Q: A glutamate in a loop of the target, the cyclic diguanosine monophosphate-binding protein from Alteromonadales, sits against this nanobody's CDR2. What surrounds it?

The target is: MQERRQFTRIIYRTPATLNYQGVDYSAELLDLSLKGALIKKPSNWPAACDLDISATLSFQLSSSDIEIEMLVALAHVENSQLGLRCEQIEIDSVTHLKRLIELNMGDEEELYRELEHLSGLAD

The starting nanobody is: QVQLVESGGALVQPGGSLRLSCAASGFTFSSYKMRWYRQAPGKEREWVAGISRSGYIKSYEDSVEGRFTISRDDARNTVYLQMNSLKPEDTAVYYCAAVRPFYTPPNIIYWGQGTQVTVSS

Computed backbone of the complex, before any changes:
Amino acid sequence: MQERRQFTRIIYRTPATLNYQGVDYSAELLDLSLKGALIKKPSNWPAACDLDISATLSFQLSSSDIEIEMLVALAHVENSQLGLRCEQIEIDSVTHLKRLIELNMGDEEELYRELEHLSGLAD
Amino acid sequence: QVQLVESGGALVQPGGSLRLSCAASGFTFSSYKMRWYRQAPGKEREWVAGISRSGYIKSYEDSVEGRFTISRDDARNTVYLQMNSLKPEDTAVYYCAAVRPFYTPPNIIYWGQGTQVTVSS
């Protein structure tokens, strides 16, 4: 029996804000899923940091006034990129994020199954 | 005109509790993320807590996590900071802040005037 599903990743490039400990860092979103995000490392990001640091990722959907907000944790650090694991998604952001991913997947029912798995894994 | 007015600051003994309020006006409150900051004498302003637009996501500075709770009441255009198990190091002026939606860095942040909290025996 298959107990895990991979979360669909989409390439979505847009300016983003990573708020860490009350400081807003300028970032660029590179790709996105319901489980996480990849961002370009902010220019003033600390040279040394601990994994599992919680932060808030925000970005605006292109050509709209809709803001997506996620509580994330630092999952891995690369030379020019930060990998972020999603811990929570703002409630009104869930609807918009679902729609964004759906438009890139073409399969709305698979997206809803991904959301159910994420919900079921929240302890 | 955007206004943020903090209240509830007081002198309390160590181990005590206090609830701060921040009444907001001049903007659509439900569209704004809200934060609490504090500044002790001779120190830089530091972040304390934040709450998302819906109130679903809450975050805290490590030294206050488990003791402080941020909440919001959109019907009253008010954000709260419930502070329990207060310590002398929590002594500071506490500021409410509102983060403008639909931004790119640098973010536009509106500040209140602050309310004094003093924890002393």

A: That is E90, in an acidic site that includes target D24, E67, E69 and D92. Numbering runs sequentially along each chain, without an antibody scheme. Every structure and binding outcome here is a prediction, with no measured affinity behind it.

Q: With the starting nanobody as the baseline, what do S54I, I57L and Y103V do together?

A: They are predicted to diminish binding greatly. In the baseline, binder S54 hydrogen-bonds to target E90, binder I57 rests against target E69, M70, L71 and E90, and binder Y103 meets target T17. Isoleucine lacks serine's hydroxyl, but the mutant has no reliable pose and no single mutation can be blamed.

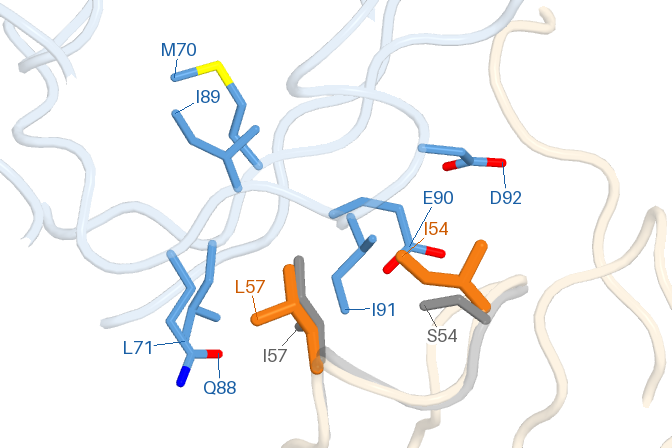
I57L and S54I are overlaid on the baseline pose near target M70, L71 and E90, with old side chains gray, new ones orange and target residues blue. Dashes in these pictures mark polar contacts in a single prediction; the text goes by what most predictions agree on, which may be fewer bonds.

Q: What about P101I, in CDR3?

A: It is predicted to be harmful. The proline has no lasting target contact, and the mutant cannot be placed with confidence, so contacts do not explain the loss.

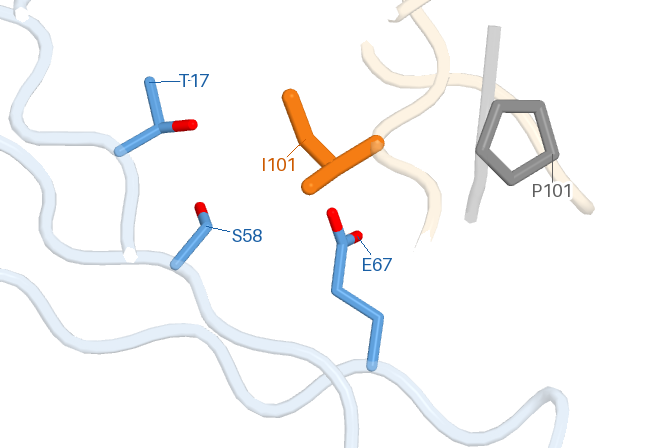
P101I is overlaid on the baseline pose near target T17, S58 and E67.

Q: And R53N, in CDR2?

A: This is predicted to be very harmful. The arginine forms salt bridges with target E67 and D92 and hydrogen-bonds to the E67 backbone. The mutant has no dependable pose, probably because short, neutral asparagine cannot replace those links.

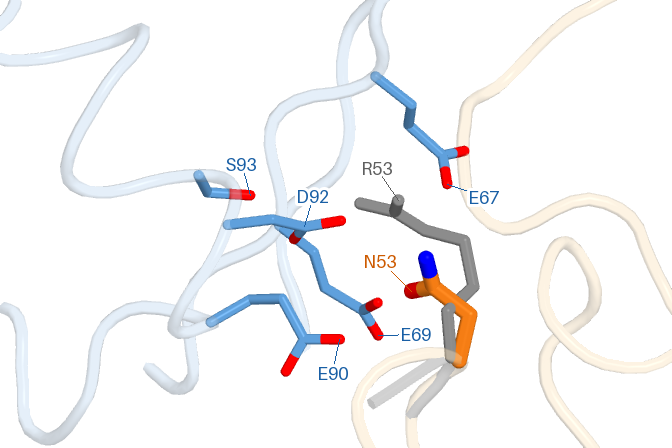
R53N is overlaid on the baseline pose near target E67 and D92.

Q: How does I57S fare?

A: Binding is predicted to diminish sharply, and the mutant's placement is uncertain. A small polar serine probably cannot cover the surface that isoleucine occupies along target E69, M70 and L71.

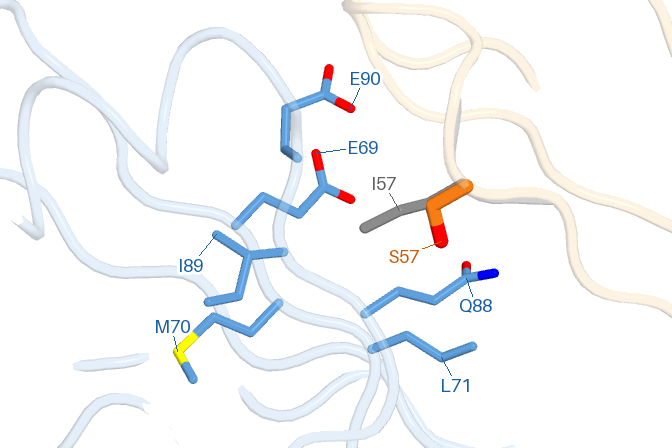
I57S is overlaid on the baseline pose beside target E69, M70 and L71.

Q: What does S54R do?

A: It is predicted to be harmless but no improvement, so the baseline stays. Serine's hydrogen bonds to target E90 give way to packing against E90, I91 and D92 and a salt bridge with D92. Binder R53 also gains contact with target E69. Gains and losses seem to cancel.

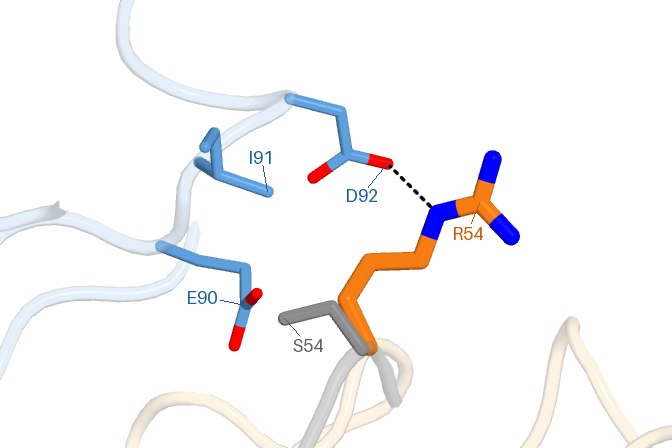
S54R is shown with target E90, I91 and D92.

Q: And R35H, in CDR1?

A: It is predicted to be highly harmful. The arginine pairs with D24 on a target strand, whereas the mutant finds no convincing pose. Histidine, shorter and mostly uncharged, is probably a poor partner for that carboxylate.

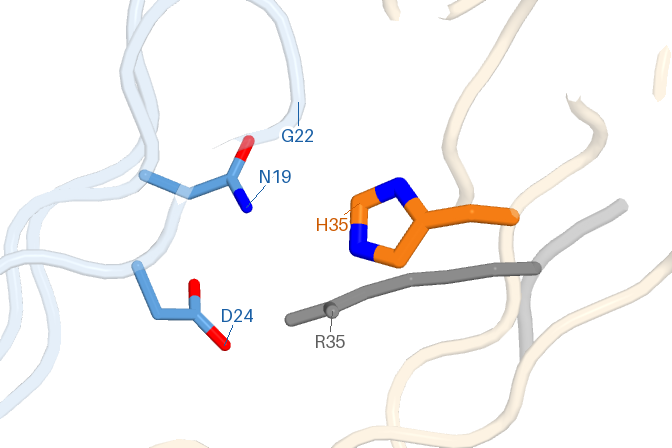
R35H is shown with target N19, G22 and D24.

Q: What if R35F, R53D and T104N are combined?

A: They are predicted to diminish binding severely, with no reliable pose. Phenylalanine cannot form the salt bridge to target D24, and aspartate could repel target E67 and D92. Binder T104 has no regular contact to lose. Their separate effects are unknown.

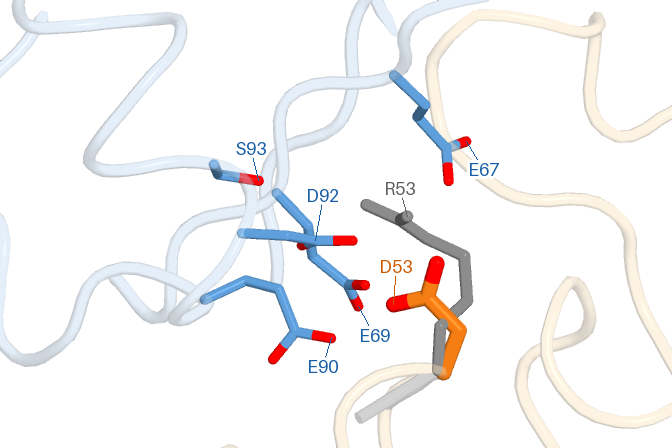
R53D is overlaid on the baseline pose near target E67, E69 and D92.

Q: How about R35Y?

A: This is predicted to be very harmful too, and its pose is unresolved. Tyrosine offers bulk and a hydroxyl, which apparently cannot stand in for arginine's charged group at target D24.

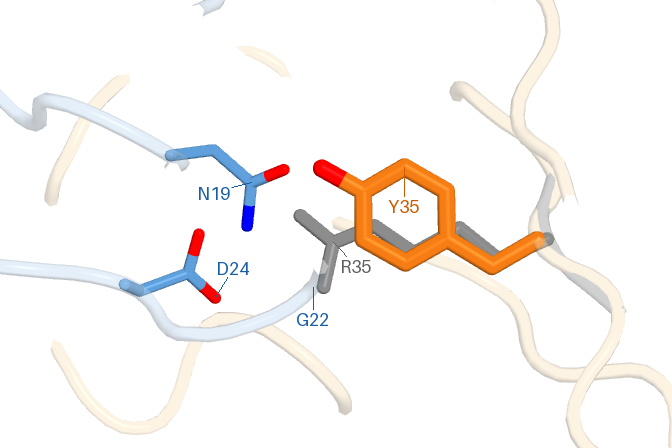
R35Y is overlaid on the baseline pose near target N19, G22 and D24.

Q: What happens with R53K, S54R and F102S?

A: Together they are predicted to boost binding, and this mutant becomes the baseline. Binder K53 keeps the salt bridge to target E67, while binder R54 takes over the one to target D92. Binder S102 gives up phenylalanine's packing against target D65 and I66 and only grazes T17. Elsewhere, binder K33 gains a salt bridge to target E69, and binder Y56 gains a backbone hydrogen bond to target Q88 and contact with E90. The redistributed charges may suit the acidic patch, but no mutation earns sole credit, and S54R alone makes little difference.

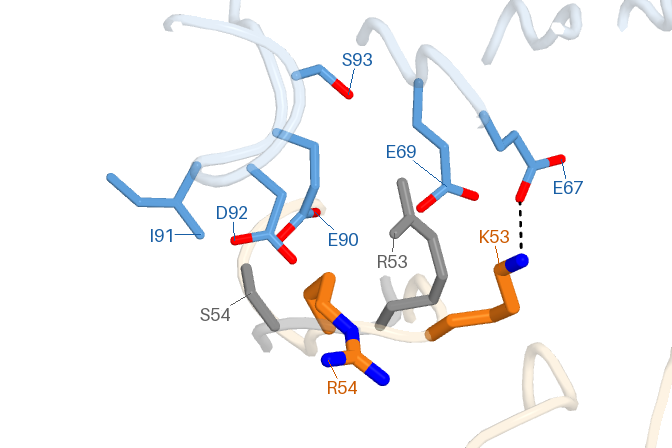
R53K and S54R are shown with target E67, E90 and D92.

Q: From there, what does Y103R do?

A: It is predicted to be harmless, without benefit, and is not kept. In this baseline the tyrosine lies against target P15 to T17 and S58 to Q60, hydrogen-bonding to S58 and E67. Arginine instead meets target Q60 and hydrogen-bonds to the backbone of L61 and S64. Binder K53 and P105 gain contacts with target E69 and P15, respectively, which may help compensate.

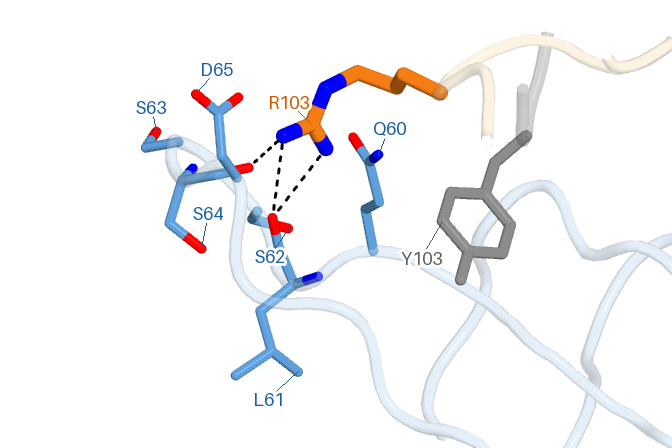
Y103R is shown near target Q60, L61 and S64, with the old binder overlaid on the new pose.

Q: And P101I on this baseline?

A: Here it is predicted to be helpful, and it is carried forward. Proline only brushes target T17, whereas isoleucine packs against it. Since the same mutation sets back the starting design, its value seems to depend on the intervening changes, perhaps the neighboring F102S.

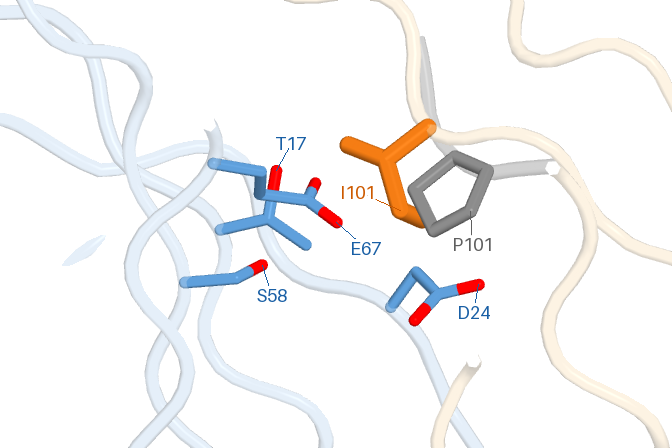
P101I is shown with target T17, D24, S58 and E67.

Q: What about K33H, R35Y and K53Y?

A: The combination is predicted to diminish binding greatly, leaving no trustworthy pose. It removes positive charges that pair with target D24, E67 and E69. R35Y is damaging alone in the starting design, but each mutation's share here is unclear.

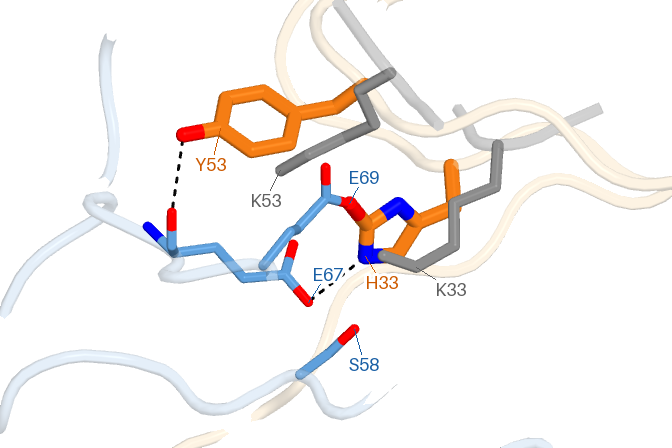
K33H and K53Y are shown with target S58, E67 and E69.

Q: How does P105G, in CDR3, turn out?

A: It is predicted to boost binding and joins the baseline. Neither residue contacts the target consistently, though binder R54 gains packing against target I91. Glycine may let the loop settle differently, but the contacts give no direct explanation.

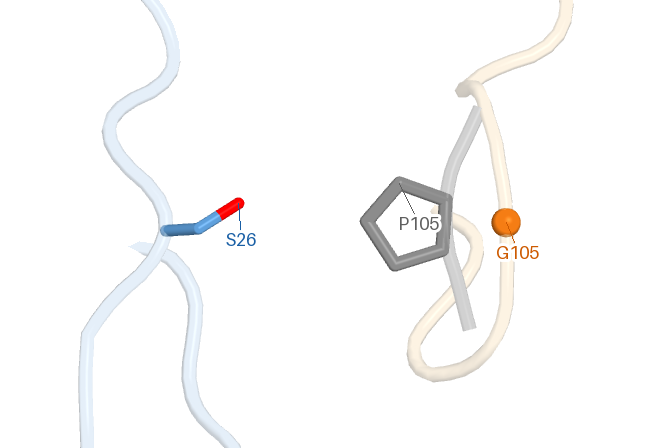
P105G is shown near target S26.

Q: And R35K?

A: It is predicted to be strongly harmful. Lysine still forms the salt bridge with target D24, yet binder K33 loses its bridges to target E67 and E69. Charge alone seems insufficient: arginine's reach and broad guanidinium group may hold the wider interface in register.

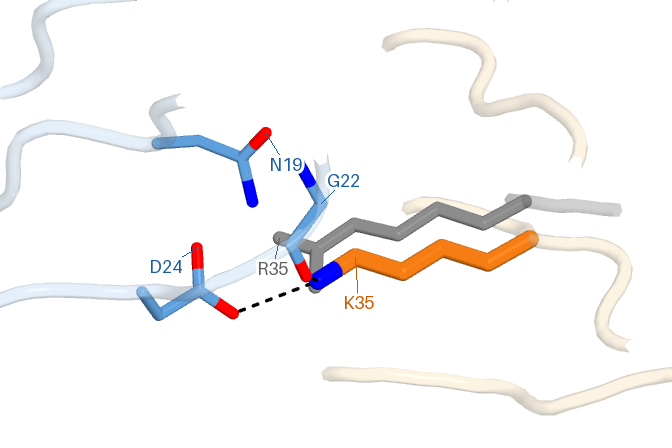
R35K is shown with target N19, G22 and D24.

Q: What do R35Y, K53N and G55H do?

A: Binding is predicted to diminish steeply, with no credible pose. The charges facing target D24 and E67 disappear, and histidine adds bulk where glycine just skims target E90. Any of these could contribute.

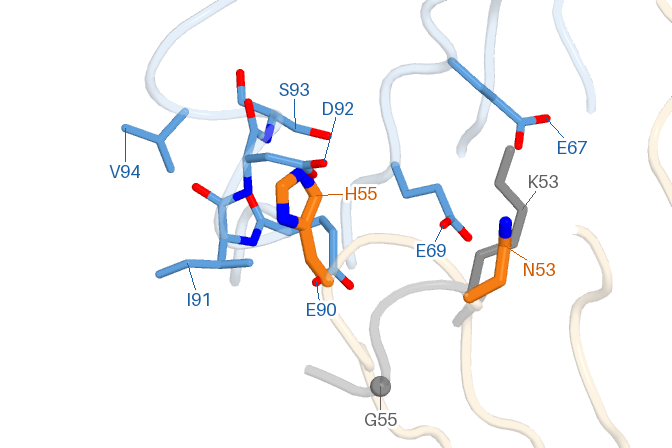
G55H and K53N are overlaid on the baseline pose near target E67, E90 and D92.

Q: Which design is best overall?

A: The one carrying R53K, S54R, P101I, F102S and P105G, which together are predicted to boost binding greatly over the start, with a confidently modelled interface.

Its sequence is: QVQLVESGGALVQPGGSLRLSCAASGFTFSSYKMRWYRQAPGKEREWVAGISKRGYIKSYEDSVEGRFTISRDDARNTVYLQMNSLKPEDTAVYYCAAVRISYTGPNIIYWGQGTQVTVSS

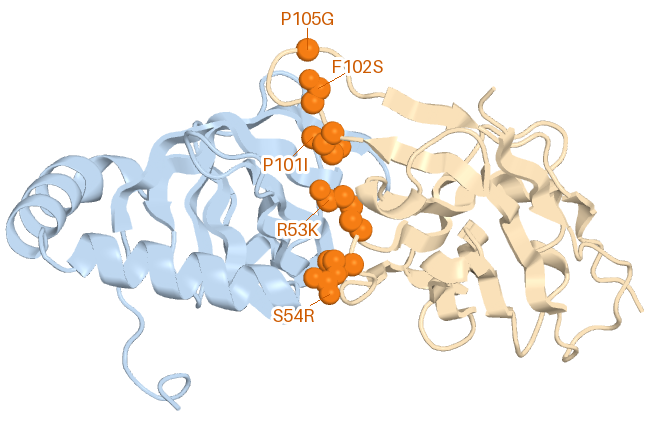
The final complex has the target in pale blue, the binder in pale orange and side chains that differ from the start as orange spheres.

Q: So what does this target want from a binder?

A: The predictions favor positive side chains matched to the target's carboxylates: binder R35 at D24, K33 at E67 and E69, K53 at E67, and R54 at D92. Around target E90, they favor hydrogen bonding from binder S52 and packing from Y56 and I57, while framework Y37 and W47 meet the target loop at G22.

In CDR3, the preferred design has I101 against target T17, alongside small S102 and G105, though I101 helps only in context. Position 103 accepts tyrosine or arginine. The predictions argue against replacing binder R35, even with lysine, removing the positive charge at 53, or shrinking I57 to serine.